# Side-chain replacements in a minibinder for an ECF sigma subunit

The target is an ECF-family RNA polymerase sigma subunit from Geodermatophilaceae.

Target sequence: MAMQGEAAPAPEHPPPSSASLVEEAYRTTGSAVLGYALRRTATREDALDVVAETFATAWRRRDDVPVDADQIRPWLFGIARRCLANTARGHRRAARLGERLADAFGETGACIPDHAGSPDEDGRLHEALELLTPDDRELVTLVAWESLTPAEAAQVLGIPAGTARVRLHRARTRLRAALSVPDRDQEALRDDV

Starting minibinder: MLKIKNHFDLENGPSKVEETRTEDGKKTTEIFDFSKYGLSPEERAEIIRAADRFQLKEFIKQR

Here is the predicted structure of the unmutated complex.
Amino acid sequence: MAMQGEAAPAPEHPPPSSASLVEEAYRTTGSAVLGYALRRTATREDALDVVAETFATAWRRRDDVPVDADQIRPWLFGIARRCLANTARGHRRAARLGERLADAFGETGACIPDHAGSPDEDGRLHEALELLTPDDRELVTLVAWESLTPAEAAQVLGIPAGTARVRLHRARTRLRAALSVPDRDQEALRDDV
Amino acid sequence: MLKIKNHFDLENGPSKVEETRTEDGKKTTEIFDFSKYGLSPEERAEIIRAADRFQLKEFIKQR
């Protein structure tokens, strides 16, 4: 399709036509969308489908593409998140993220453990992450893994930026507290909220 | 201080790890580009998992 030959009328105006902005968004951020999708789908094929759907949607909505380059990433991640929600696996996004978090702490370290980190610390961190609500885990990983600012993550989640900052602070505090507590079952868990 | 960032390539998936070290105010950045080697999916996954763990630990250390 490029129905039209696409060669969108590039010389007609300054560079940032809507088509040109989508092309730039793909070039600068497509890889990040793939990383986001790989962490939240069961297979690489599903992740590639999310990428394709994300950029098809961005093209259909190209008149809404942010002109400010700093806004492209959260805008695209918002679309990608909605693509995940619209699939048969939309309700499984939290489960896939939980599996990916568990996988991140798997025991494949055959190396000398001098840099591998402390197994006790890793186990406690994994357990602490399991105590967060699925929504808080999603917010934490948007910031930690996808390198979004709290304001950008808020935009992706459709919540106020101040709410995101409070939730991130609370989550960080809980994770630190869990790491400070020796293995005693962490009975005072409060992540049901 | 060491910061680690994963990079992904649309054609090949996980492709690079960027390491930035800051010591005594001097910052150096090194990129380990493994996209051009014949690494197995498991080898790539191990590299990415280590970087993902590090990023979570750094998130927790911030105030």

All structures and changes in binding described here come from computation, not experiment.

## The C-terminal half of the binder helix

Step 1 makes the binder replacement Q55K, and predicted binding is essentially unchanged. Q55 only grazes target A144 and W145, so there may be little to lose here. The lysine cannot be placed reliably, and the starting sequence remains the working design.

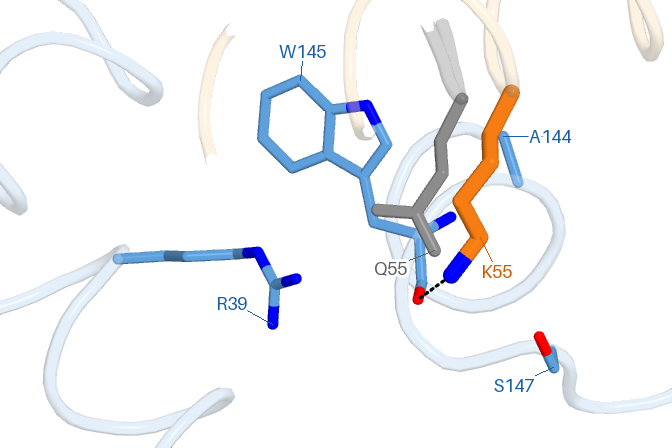
Q55K near target A144 and W145, with the old side chain in gray, the new one in orange and target residues in blue. Each close-up shows one of several predicted models, with close polar atoms joined by dashes; a bond that most other predictions lack is treated as absent in the text.

In step 2, I60W comes out about level in the prediction and is not kept. I60 lies against target L125, L175, R176 and L179, with a backbone hydrogen bond to R176. Tryptophan's position is uncertain, but this leucine-rich patch apparently tolerates a larger hydrophobic group without rewarding it.

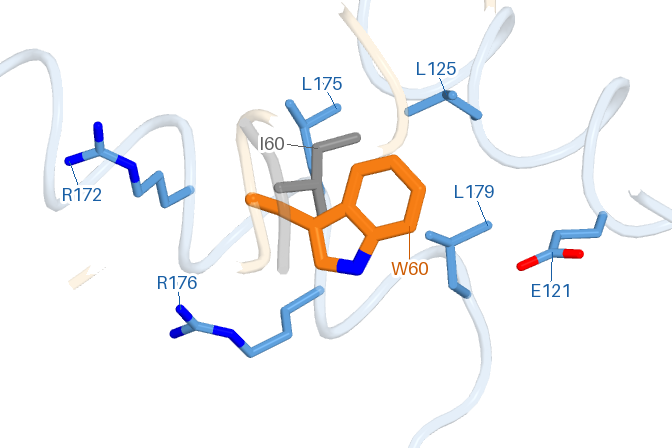
I60W with target L125, L175, R176 and L179.

Step 3, R49H, is computed to be about neutral. Arginine rests on target D103, whereas histidine rests on neighboring A104, and binder D52 adds packing against target R39. This looks like an even trade, and R49 stays.

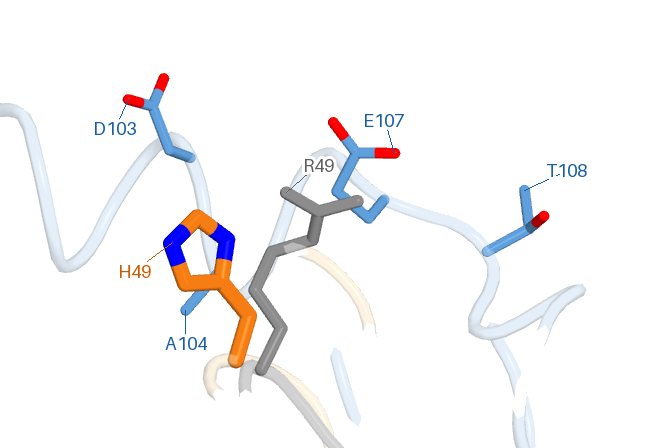
R49H beside target D103 and A104.

## The loop, helix and strand

Step 4 combines L10F and F59N, which together are predicted to weaken binding. In the working design, loop residue L10 meets target Y26, G30, S31 and L34, while helix residue F59 sits among target V140, V143, A144, L168 and R172. A small polar asparagine probably suits that largely nonpolar pocket poorly, but neither new residue is modelled dependably and their effects cannot be separated. Both are dropped.

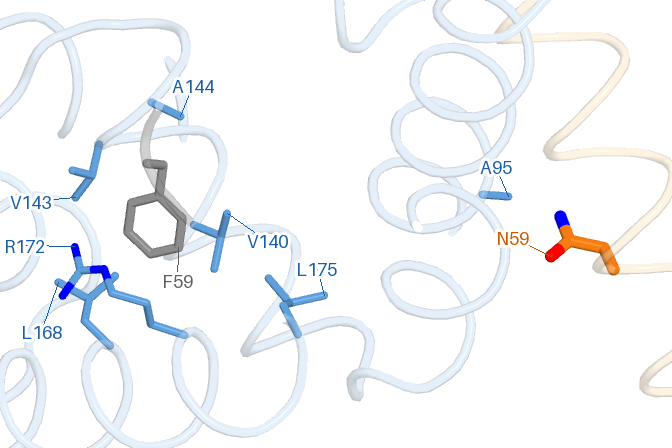
F59N laid onto the earlier design's pose, with target V140, V143, A144, L168 and R172.

With E46L and I48D, step 5 gives a poorer predicted binder and is set aside. On the binder helix, E46 has no consistent partner and I48 merely brushes target R100. An aspartate near an arginine might seem attractive, but the variant has no trustworthy pose, and the contacts do not explain the loss.

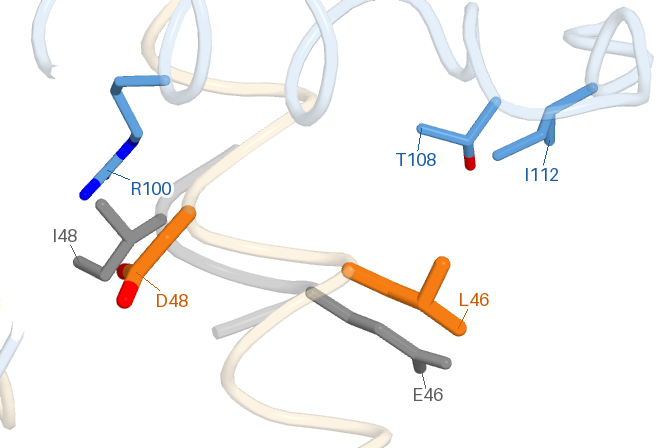
E46L and I48D with target R100, T108 and I112.

Step 6, K5S with F8N in the binder's first strand, comes out behind in the prediction. K5 hardly reaches target S147, but F8 covers target S31, G35, L38 and R39. Glycine leaves room on a helix surface for a flat ring, so losing the ring over G35 is a plausible cause. The pairing and an uncertain pose leave that unproven, and the working design stays the same.

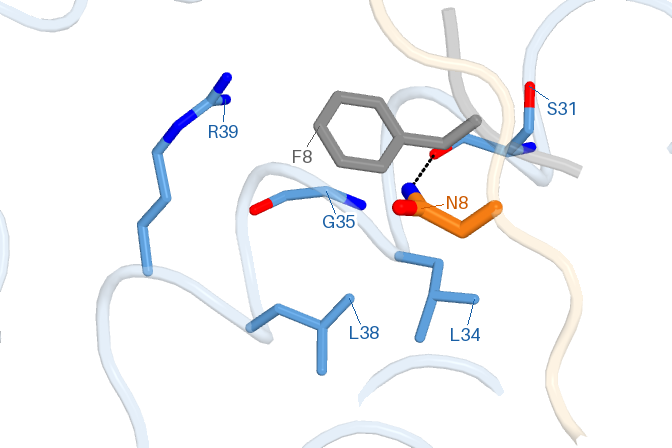
F8N against target S31, G35, L38 and R39.

## The helix near target L38, R39 and R44

In step 7, P41F and F54I are predicted to strengthen binding greatly. P41 has no lasting contact, whereas F41 lies against target L38 and R44. An aromatic ring can pack well on both leucine and the long side chain of arginine. Position 54 has no steady partner before or after, which makes F41 the likelier contributor, although it is not tested alone.

Elsewhere, binder P14 gains contact with target L38, binder R49 approaches the like-charged target R100, and binder I60 and Q62 lose their backbone hydrogen bonds to target R176. Both replacements enter the working design.

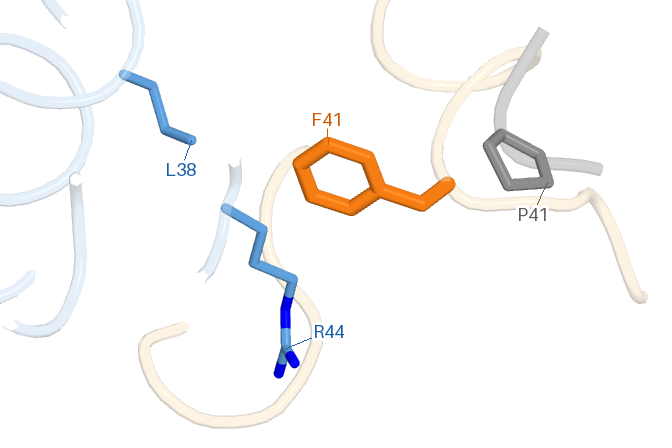
P41F with target L38 and R44.

Step 8, I48V, is computed to be favorable and is carried forward too. I48 has no steady contact in the working design, while the shorter valine lightly touches target R39 and R100. The hydrogen bonds from binder I60 and Q62 to target R176 also return. The helix may be seating itself differently, since the local contacts alone explain little.

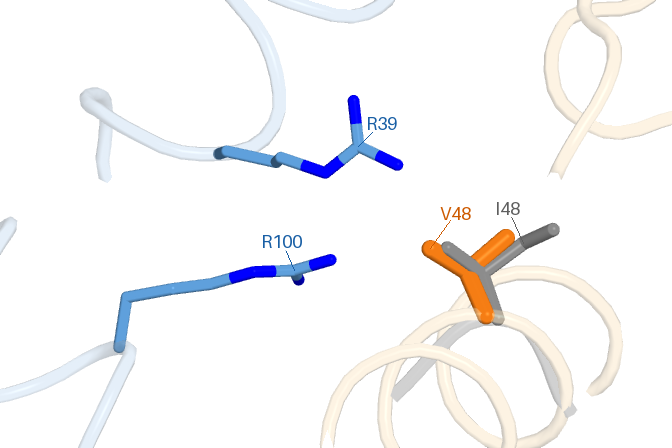
I48V near target R39 and R100.

## Along the helix face

Step 9 pairs A50L with I60Y and falls far behind in the prediction, so neither is kept. A50 packs against target I112, but leucine only skims I112 and D114. Y60 retains target L175 and L179 while losing L125. Because tryptophan is tolerated at position 60 in step 2, bulk there is an incomplete explanation. Position 50 may need a small residue, or the tyrosine hydroxyl may fit badly.

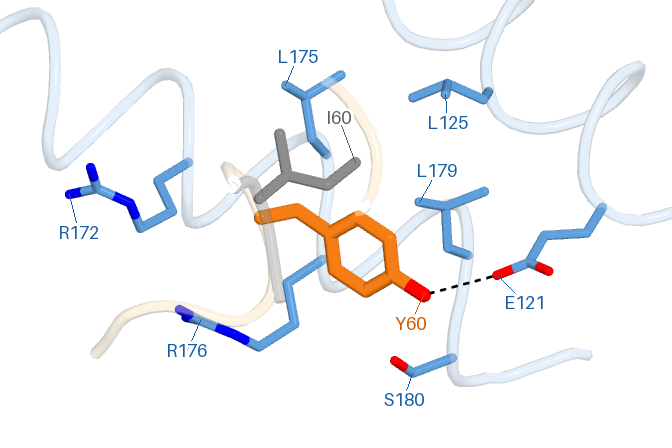
I60Y with target L125, L175, R176 and L179.

F41E and F59D, in step 10, are predicted to destabilize the complex severely. E41 loses target L38 and scarcely reaches R44. D59 forms a salt bridge with target R172 and still touches A144, but gives up V140, V143 and L168, and the binder shifts. The new charge pairing seems a poor exchange for the packing of two rings, and both phenylalanines stay.

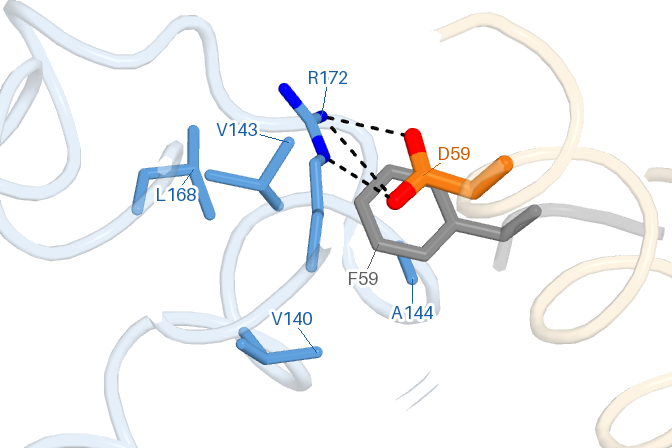
F59D among target V140, V143, A144, L168 and R172.

Step 11 introduces E46I and R49L, yielding a much poorer predicted binder that is discarded. E46 has no regular target contact, while R49 lies along target R100, D103 and A104. Leucine would remove the repulsion from R100 but also any attraction to D103. With no reliable pose, the cause stays open. Steps 5 and 11 both make position 46 hydrophobic, so its glutamate may matter indirectly.

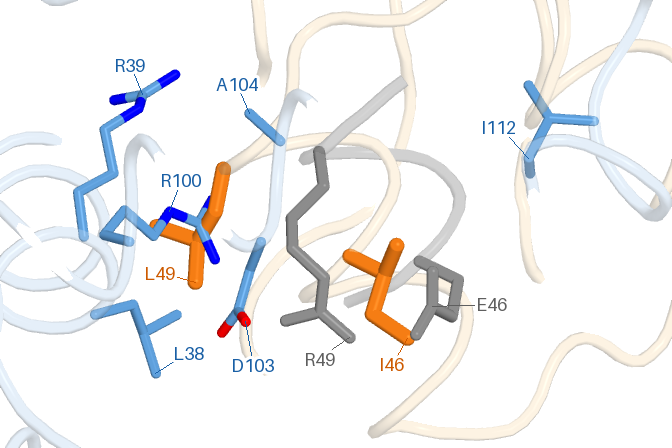
R49L and E46I laid onto the earlier design's pose, with target R100, D103, A104 and I112.

## Around target S31 and L175

In step 12, F8D is computed to be strongly unfavorable. The ring's packing across target S31, G35, L38 and R39 gives way to just a backbone hydrogen bond with S31, and binder R49 loses contact with target D103. This single replacement isolates position 8 and supports the reading of step 6: a short polar side chain seems unable to cover this surface. F8 is retained.

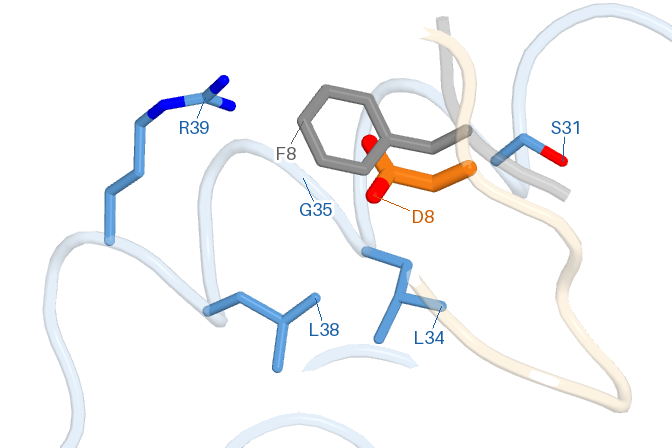
F8D against target S31, G35, L38 and R39.

Step 13, L10Y with I60A, is predicted to weaken binding and is not adopted. Y10 keeps target Y26, G30 and L34 but loses S31. It also hydrogen bonds to the backbone of target G30 and makes a backbone hydrogen bond with target R44. A60 keeps only target L175, losing L125, L179 and the bond to R176. The lost packing may outweigh the added hydrogen bonds, though either replacement could be responsible.

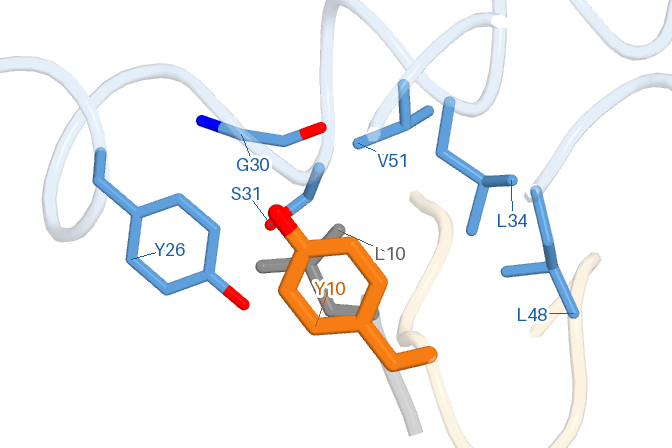
L10Y with target Y26, G30, S31 and L34.

I60L, in step 14, leaves predicted binding about where it is. Leucine holds on to target L175 and the hydrogen bond to R176, exchanging L125 and L179 for R172. Together with step 2, this suggests that the site accepts sizeable hydrophobic side chains of different shapes. The working design keeps I60.

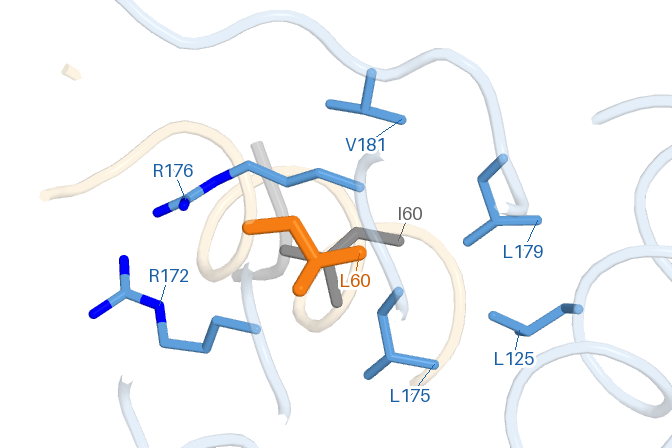
I60L with target L125, R172, L175, R176 and L179.

## Target L38 and the interface arginines

Step 15 makes A45M and R63Q, and the pair comes out ahead in the prediction. A45 has no stable contact, whereas the longer, flexible methionine reaches target L38. At the binder's C-terminus, R63 sits close to the positive target R176. Neutral glutamine removes that like-charge pairing and makes a backbone hydrogen bond to target R172. Added packing and reduced repulsion could each help, and both replacements join the working design.

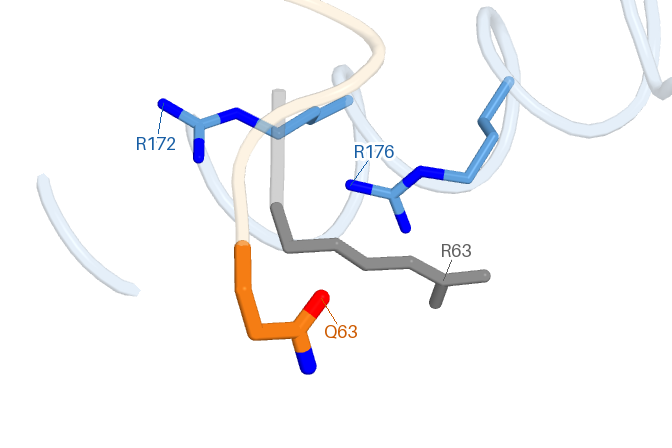
R63Q beside target R172 and R176.

In step 16, F41L and D52N are predicted to destabilize the complex substantially, and neither is kept. L41 still meets target R44 but no longer L38. N52 preserves the packing and backbone hydrogen bond with target W145 but, lacking a charge, loses the salt bridge to R39. The binder also shifts, and its R49 leaves target D103 and A104. The missing ring, the missing charge or both may account for the result.

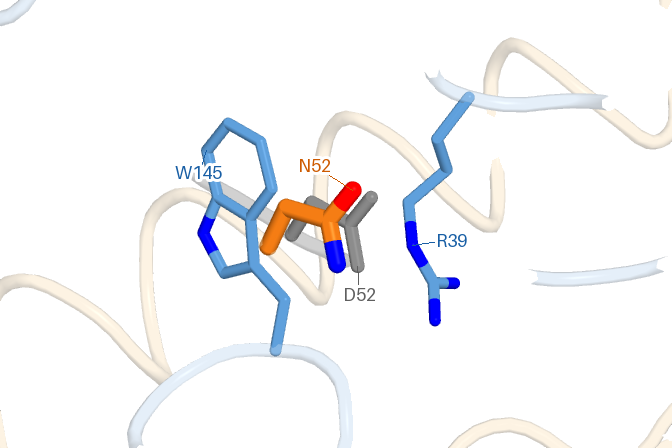
D52N with target R39 and W145.

## The whole interface

The best design overall is the working design from step 15. It carries P41F, A45M, I48V, F54I and R63Q, and is a far better predicted binder than the start, with a confidently modelled interface.

Final sequence: MLKIKNHFDLENGPSKVEETRTEDGKKTTEIFDFSKYGLSFEERMEIVRAADRIQLKEFIKQQ

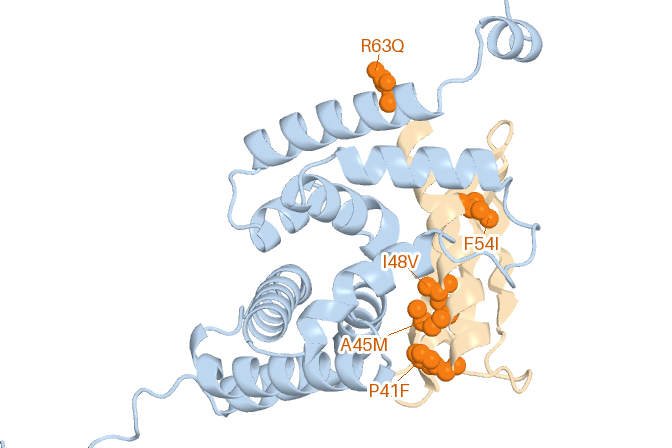
The final complex, with the target in pale blue, the binder in pale orange and side chains that differ from the start as orange spheres.

The predictions favor hydrophobic coverage of two target regions. Around target S31 to R44, that means aromatic rings at binder positions 8 and 41, supported by L10 and M45, with the clearest evidence for F8. In the other region, binder F59 occupies the pocket around target V140, V143 and L168, and L56 meets target F105, L125 and L129. Beside them, position 60 accepts isoleucine, leucine or tryptophan.

The favored designs also complement the target's charges. Binder D52 pairs with target R39, binder R53 and K57 pair with target D122, and a neutral residue ends the chain near target R172 and R176. Valine is preferred to isoleucine at binder position 48.

The predictions argue against a short polar residue at binder position 8. Less directly, because the replacements come in pairs, they also disfavor removing the rings at 41 and 59, neutralizing D52, enlarging A50, shrinking I60 to alanine or making E46 hydrophobic. In these variants, a new hydrogen bond or salt bridge does not appear to repay a broad loss of nonpolar packing.